This site poses a problem of mixed chemistry: aromatic and aliphatic side chains lie among acids and arginines, spread over helices, loops and a strand. A binder has to cover the oily parts while accommodating the charges around them.

The target is a gamma-glutamylcyclotransferase family protein from Chloroflexineae, possibly a single domain of it: MRPFFVYGTLKRGQSNYARLLAGQTVSETPAWLPGAALYTAGPYPFLVRAVDLVPPGSTVFGELMEVAPAQYQPVLALLDELEDFMPGRAGNLYERVVITVQTATGPREAWVYVAGAGAEEAIRQGRLRFIAGGVW

The starting design is a 71-residue minibinder: MSEEVKEEARKLVEELSKKYKLDQPVSPEEAKKIRMAVRADIDKALSDPLTIQETLYILKKRFPGIFIQAG

The two are predicted to dock like this:
């Protein structure tokens, strides 16, 4: 089972943690992703990695959520619903991808919901604002 | 976010709420069917990703029993 790197509304203390992750994880540890940036137009962020959208030295900070084996598939389904992600569909607002993130004990491969193509285009058009410091 | 985006999203949410009776309790199975139908209607009505996102955000906020559920 692959852990989830969360950086927005799913972090501990954020609006969706209690409903979707609380009680479902066996580990919740700090993690970060160098070479990434956060943007927003509302009460939720988008993570991007496109070089033209990421200022030098930009890092996104978040948490690595390891889900109990029995709860893995239900949690995956809930997170896909929350993020409006459907495999293979054009126009997903977020895409679920595998990224190597950093932790205090070394790199880990994780699921990450990154900005979809439409959200990246909106950023390029100046319709979203950059979140300095990479923390939601 | 522009007021035009917000207004267009609110208008579509009102139309969808009426069409699918989103204020009524439904089973998890019916909620899944509604989510799929609503998403298809949004795709037919909208092409701007920020307006789509705002529409989904309002739906999740107003009707969480339908739009934030395990399948």
């Amino acid at each position: 089972m692959r852990p989830f790197f969360v950086y927005g509304t799913l972090k501990r203390g954020q609006s969706n943690y209690a409903r979707l992750l609380a009680g479902q994880t066996v580990s919740e540890t700090p993690a970060w992703l160098p070479g990434a940036a956060l943007y927003t137009a509302g009460p939720y962020p988008f993570l991007v990695r496109a070089v033209d959208l990421v200022p030098p030295g930009s890092t996104v900070f978040g948490e690595l959520m390891e889900v109990a084996p029995a709860q893995y598939q239900p949690v995956l389904a809930l997170l896909d619903e929350l993020e409006d992600f459907m495999p293979g569909r054009a126009g997903n607002l977020y895409e679920r991808v595998v990224i190597t993130v950093q932790t205090a004990t070394g790199p880990r491969e994780a699921w990450v919901y990154v900005a979809g193509a439409g959200a990246e285009e909106a950023i390029r058009q100046g319709r979203l604002r950059f979140i300095a410091g990479g923390v939601w | 976010m522009s007021e035009e985006v917000k207004e267009e999203a609110r208008k579509l949410v009102e139309e969808l709420s009426k069409k699918y009776k989103l204020d009524q309790p439904v089973s998890p199975e019916e909620a899944k069917k509604i989510r799929m139908a609503v998403r298809a209607d949004i795709d037919k009505a909208l092409s701007d990703p920020l307006t789509i996102q705002e529409t989904l955000y309002i739906l999740k906020k107003r009707f969480p029993g339908i739009f934030i559920q395990a399948g």

All structures and binding outcomes here come from computer prediction, and none has been measured. Mutations are always in the binder. Each mutant is built on, and compared with, the best design so far, called the baseline.

## Mutant 1

Problem: P49→E, Q53→E and P64→A come together. In helix 3, P49 rests on target G118 and Q53 on target Y44, F46 and L93; loop residue P64 grazes target R19. Would binding be weaker or stronger?

Solution: Much weaker, the prediction says, with no reliable pose. Two new acids facing uncharged surface may be costly to strip of water, though no mutation is isolated. The starting design remains the baseline.

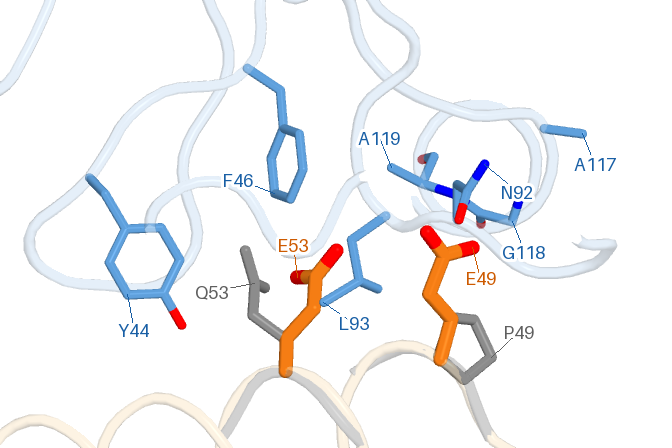
Q53→E and P49→E overlaid on the baseline pose near target Y44, F46, L93 and G118, with old side chains gray, new ones orange and target residues blue. Only one of the repeated predictions is pictured each time, with dashes for its possible hydrogen bonds; only those that persist from model to model count as bonds in the text.

## Mutant 2

Problem: L56, in helix 3, lies against target D84. With L56→I, does binding drop?

Solution: No, predicted binding holds about steady. Isoleucine keeps the D84 contact, probably because it matches leucine in size and oiliness. The baseline is unchanged.

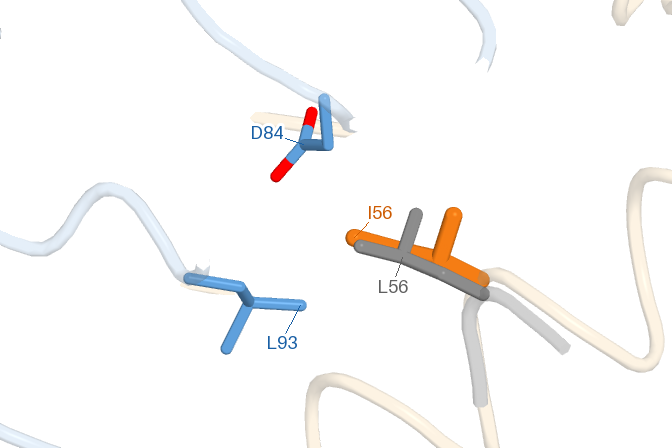
L56→I beside target D84 and L93.

## Mutant 3

Problem: L50, in helix 3, nestles against target A122, R127 and L128, while A70, in the tail, meets target L78. How would L50→V with A70→K change engagement?

Solution: Modelled engagement weakens, and the placement becomes uncertain. Valine may be too short to fill leucine's space, or lysine may sit poorly beside a nonpolar partner. Neither is kept.

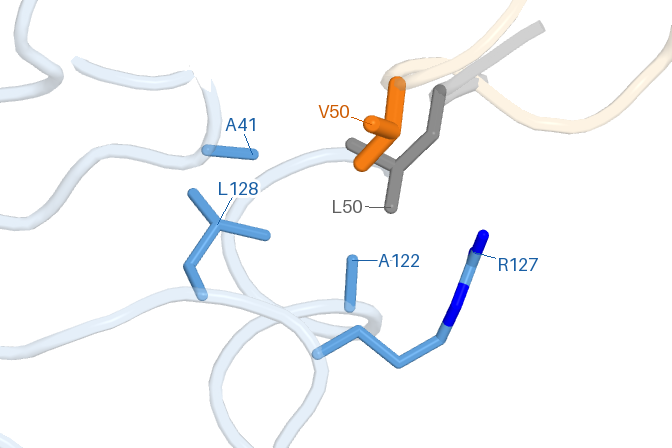
L50→V among target A41, A122, R127 and L128.

## Mutant 4

Problem: R39, in helix 2, forms a salt bridge with target D84 and lies against the like-charged target R89. Does R39→Q make a better binder?

Solution: No, a far worse one by prediction, with no dependable pose. Neutral glutamine removes the repulsion, but the likely price is losing the D84 bridge with nothing to compensate. R39 stays.

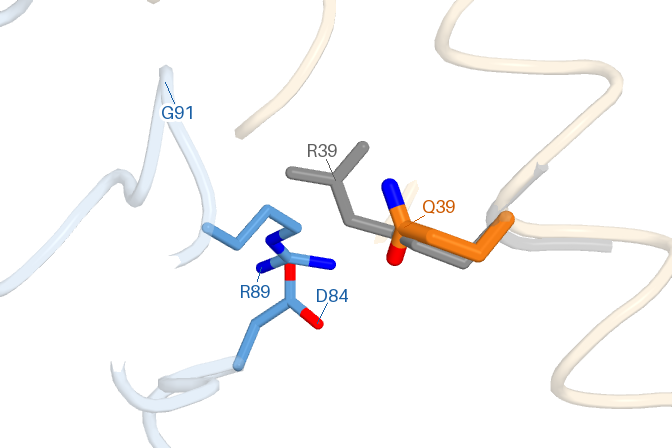
R39→Q near target D84, R89 and G91.

## Mutant 5

Problem: The N-terminal M1 touches target A41, R35 in helix 2 pairs with target E81, and L56 meets target D84. Do M1→Q, R35→W and L56→A make the association less stable?

Solution: Yes, computed stability falls, and no clear binding mode emerges. The set removes a salt bridge and reduces nonpolar packing, and either could be responsible. The baseline stands.

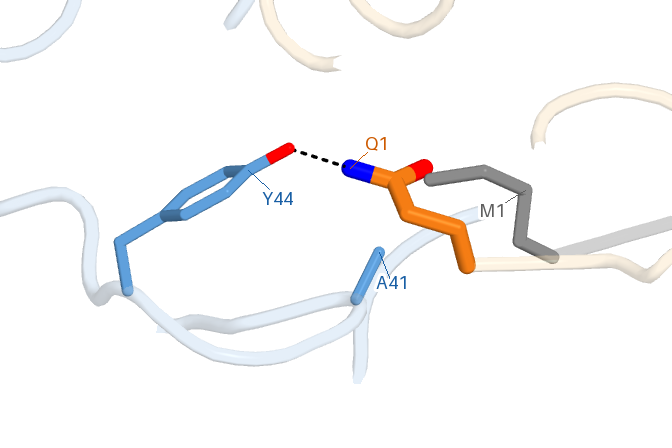
M1→Q near target A41 and Y44.

## Mutant 6

Problem: D48, in the loop before helix 3, makes a salt bridge with target R127. Would the D48→T mutant bind more weakly or more strongly?

Solution: More weakly, according to the model, which cannot place it with confidence. Threonine can hydrogen-bond but carries no charge, so losing the ion pair is the likely cause. D48 stays.

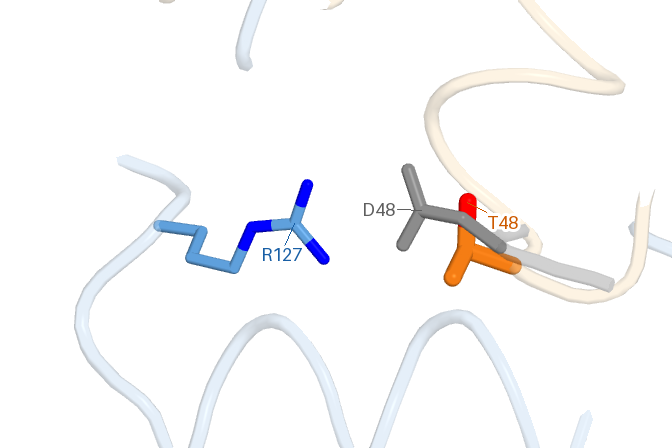
D48→T overlaid on the baseline pose beside target R127.

## Mutant 7

Problem: R35→V replaces the charged partner of target E81, and L50→Q replaces the leucine against target A122, R127 and L128. Does binding drop?

Solution: Yes, predicted binding drops sharply, leaving no trustworthy pose. An oily residue now takes a charged position and a polar one takes an oily position; both mismatches could contribute. Neither carries forward.

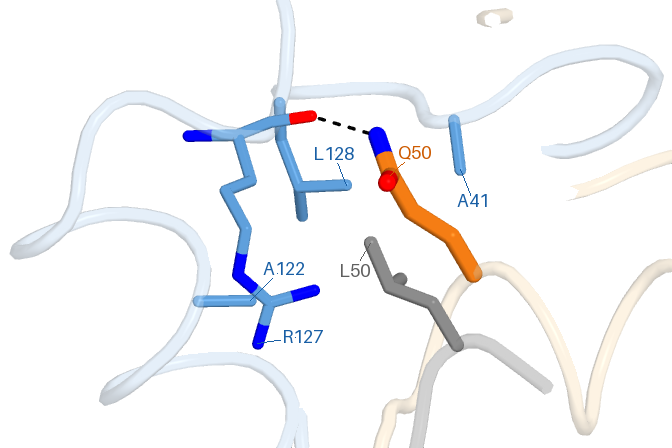
L50→Q among target A41, A122, R127 and L128.

## Mutant 8

Problem: R39→L puts a nonpolar side chain where arginine bridges to target D84 and leans on target R89. How would engagement change?

Solution: It is predicted to weaken greatly, and the pose is unresolved. Like glutamine, leucine cannot pair with the acid, and any packing it offers apparently fails to make up the loss. The baseline holds.

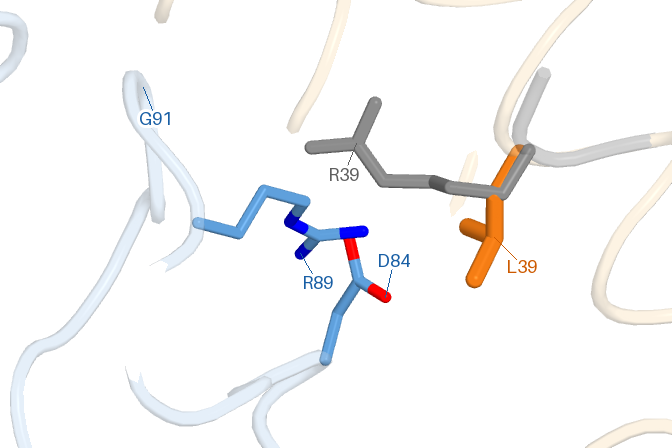
R39→L near target D84, R89 and G91.

## Mutant 9

Problem: V5, in helix 1, brushes target R127; D48 bridges to that arginine; Q53 covers target Y44, F46 and L93. Do V5→D, D48→E and Q53→I make a better binder?

Solution: No, the model rates it worse and finds no firm pose. Glutamate's extra length might misalign the bridge, branched isoleucine might fit badly, or aspartate might unsettle helix 1. All three are dropped.

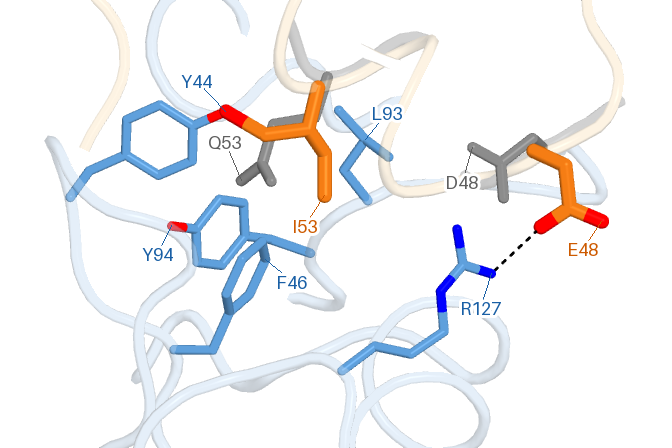
Q53→I and D48→E near target Y44, F46, L93 and R127.

## Mutant 10

Problem: R39→Y and P49→H put aromatic rings in place of the partner of target D84 and the proline on target G118. Is the association less stable?

Solution: Yes, much less stable in the prediction, with the binder's position in doubt. The D84 bridge is again removed, and histidine may crowd G118, but their shares cannot be separated. The baseline stays.

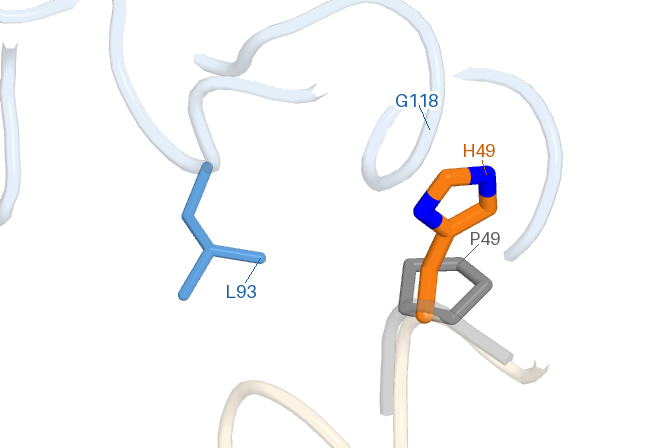
P49→H overlaid on the baseline pose near target L93 and G118.

## Mutant 11

Problem: L56→Y exchanges the leucine lying against target D84 for a phenol ring. Would binding be weaker or stronger?

Solution: Weaker, the model suggests, without a convincing pose. Since isoleucine is tolerated here, tyrosine is probably too bulky or the wrong shape. L56 stays.

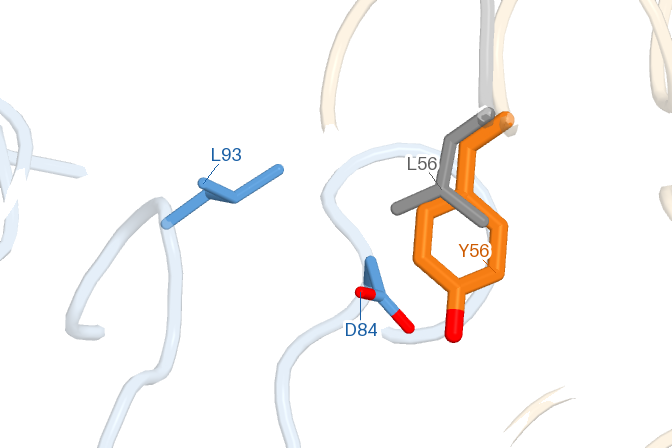
L56→Y beside target D84 and L93.

## Mutant 12

Problem: R39 bridges to target D84, Q53 covers target Y44, F46 and L93, and P64 skims target R19. With R39→W, Q53→M and P64→E, does binding drop?

Solution: No, it is predicted to stay roughly level. M53 keeps all of glutamine's partners, W39 only grazes target D84, M86 and R89, and E64 makes no lasting contact. Binder L50 trades target A122 for A41, and binder K60 gains a salt bridge to D84. That substitute bridge, or methionine's packing, may offset the loss of R39. The baseline is retained.

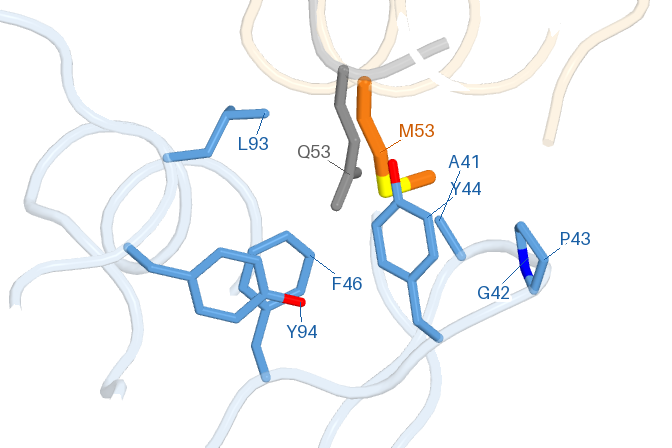
Q53→M near target Y44, F46 and L93.

## Mutant 13

Problem: D48 pairs with target R127, L50 sits against target A122, R127 and L128, and I68, in the tail, touches target L20. How would D48→E, L50→I and I68→M change engagement?

Solution: Computed engagement weakens greatly, and no pose is credible. Each mutation keeps its chemical class, which suggests that length or branching matters at one or more of these positions. None is kept.

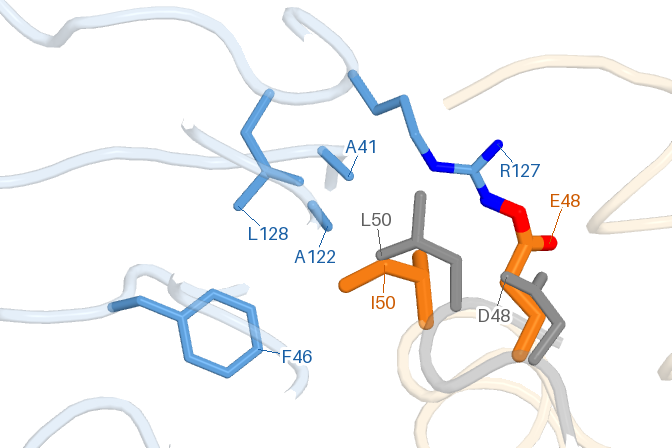
L50→I and D48→E near target A122, R127 and L128.

## Mutant 14

Problem: L50→K alone replaces the leucine that meets target A122, R127 and L128. Does it make a better binder?

Solution: No, a far worse one in the model, with no secure placement. Lysine would bring a positive charge into an oily contact beside R127, likely paying for both burial and repulsion. L50 stays.

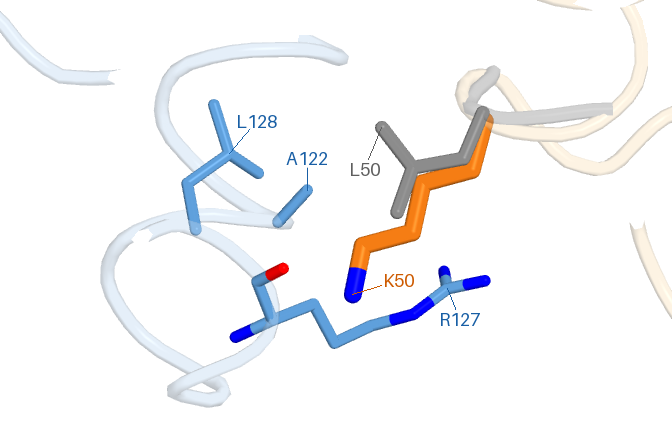
L50→K overlaid on the baseline pose near target A122, R127 and L128.

## Mutant 15

Problem: G71, the binder's last residue, has no stable contact with the target. Does G71→D make the association less stable?

Solution: No, it is predicted to become more stable. D71 makes no stable contact either, although binder Q53 gains a backbone hydrogen bond to target Y44. The contacts offer no clear explanation. This mutant becomes the baseline.

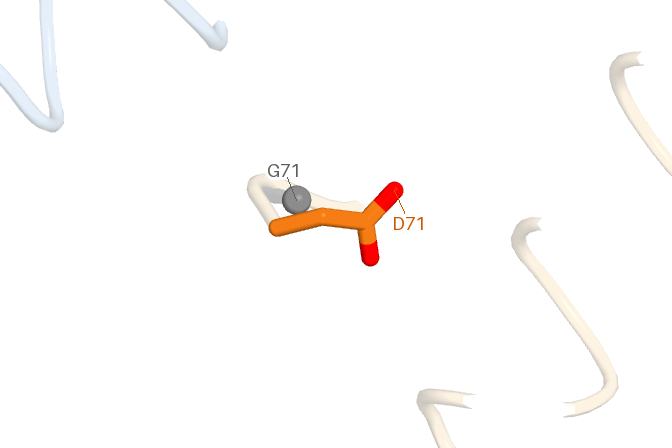
G71→D, with no target residue close enough to draw.

## Mutant 16

Problem: A40, in helix 2, has no persistent target contact. Q53 covers target Y44, F46 and L93, and K60, in helix 3, touches target L82 and hydrogen-bonds to its backbone. Would A40→E, Q53→M and K60→R bind more weakly or more strongly?

Solution: More strongly, the prediction says. R60 hydrogen-bonds to the backbones of both target E81 and L82, M53 preserves glutamine's contacts, and E40 stays clear. Binder R39 adds a hydrogen bond to the backbone of target G91. Arginine's extra donors and methionine's flexible, nonpolar chain plausibly help, but neither is tested alone. All three join G71→D in the baseline.

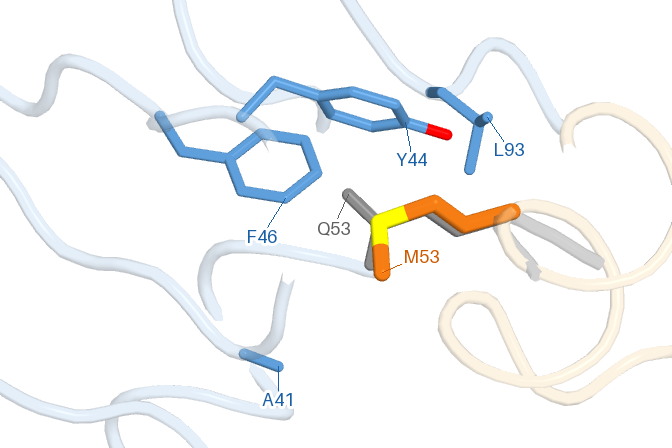
Q53→M against target A41, Y44, F46 and L93.

## Mutant 17

Problem: P49 rests on target G118, and A70 now only brushes target N16, R19 and L82. With P49→A and A70→V, does binding drop?

Solution: No, predicted binding climbs. Both new residues keep the same contacts, while binder L50 regains target A122. Alanine may let the start of helix 3 settle more snugly, though valine could also contribute. Both enter the baseline.

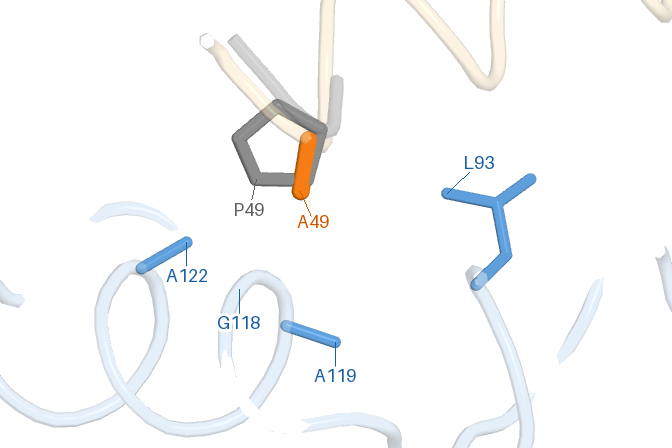
P49→A near target L93, G118, A119 and A122.

## Mutant 18

Problem: Y57, in helix 3, lies on target P43. How would Y57→E change engagement?

Solution: Modelled engagement weakens. E57 touches and hydrogen-bonds to target Y44, but the P43 contact goes. Binder R60 also loses its packing on target L82, and binder I68 slips off target L20 and E81. The ring on proline probably helps seat the binder in a way the new bond cannot replace. Y57 stays.

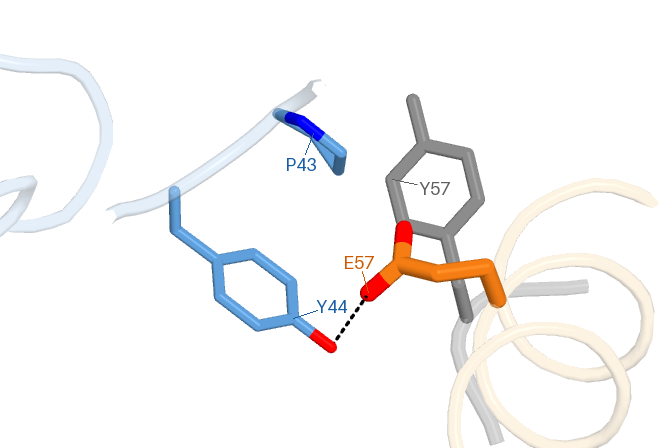
Y57→E beside target P43 and Y44.

## Mutant 19

Problem: R35 bridges to target E81; R39 bridges to target D84 and contacts target R89 and G91; V70 grazes target N16, R19 and L82. Do R35→Y, R39→Q and V70→E make a better binder?

Solution: No, a far worse one by prediction, with no reliable pose. Both salt bridges from helix 2 are removed. R39→Q alone is very damaging in mutant 4 and may suffice here. None is kept.

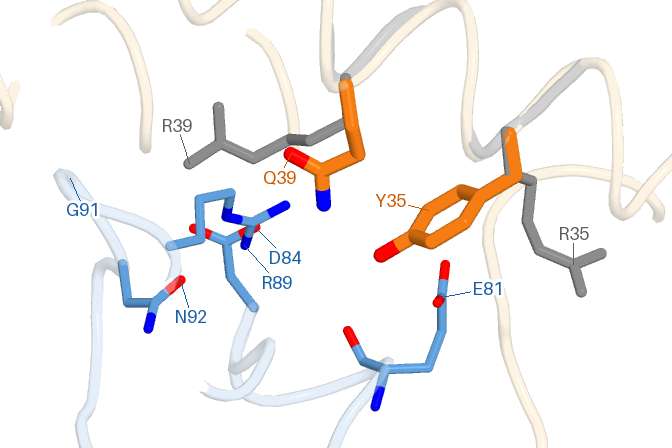
R39→Q and R35→Y overlaid on the baseline pose near target E81, D84, R89 and G91.

## What this target wants

The best design is mutant 17, which carries A40→E, P49→A, Q53→M, K60→R, A70→V and G71→D and is predicted to bind far better than the start, with a confidently modelled interface.

Its sequence is: MSEEVKEEARKLVEELSKKYKLDQPVSPEEAKKIRMAVREDIDKALSDALTIMETLYILRKRFPGIFIQVD

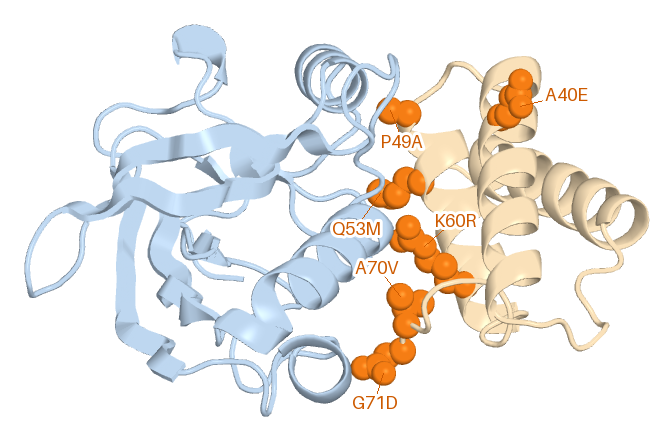
The final complex, with the target pale blue, the binder pale orange and side chains that differ from the start as orange spheres.

The predictions favor a nonpolar face on helix 3. Leucine at 50 meets target A41, A122, R127 and L128; methionine at 53 covers target Y44, F46 and L93; and tyrosine at 57 lies on target P43. Position 56 accepts leucine or isoleucine, and a small alanine at 49 fits against target G118.

Around that face, they favor complementary charges: binder D48 for target R127, binder R39 for target D84, and binder R35 for target E81, although R35 is never changed alone. Arginine at 60 reaches the target backbone at E81 and L82. In the final model the tail also contributes, with binder I68 against target L20, L78, E81 and L82, and binder D71 forming a salt bridge with target R19.

The predictions argue against lysine at 50, glutamate at 57, a bulky ring at 56, and removing the charge at 48 or 39 without compensation. Even conservative swaps around 48 and 50 call for caution, though the evidence there comes only from combined mutations.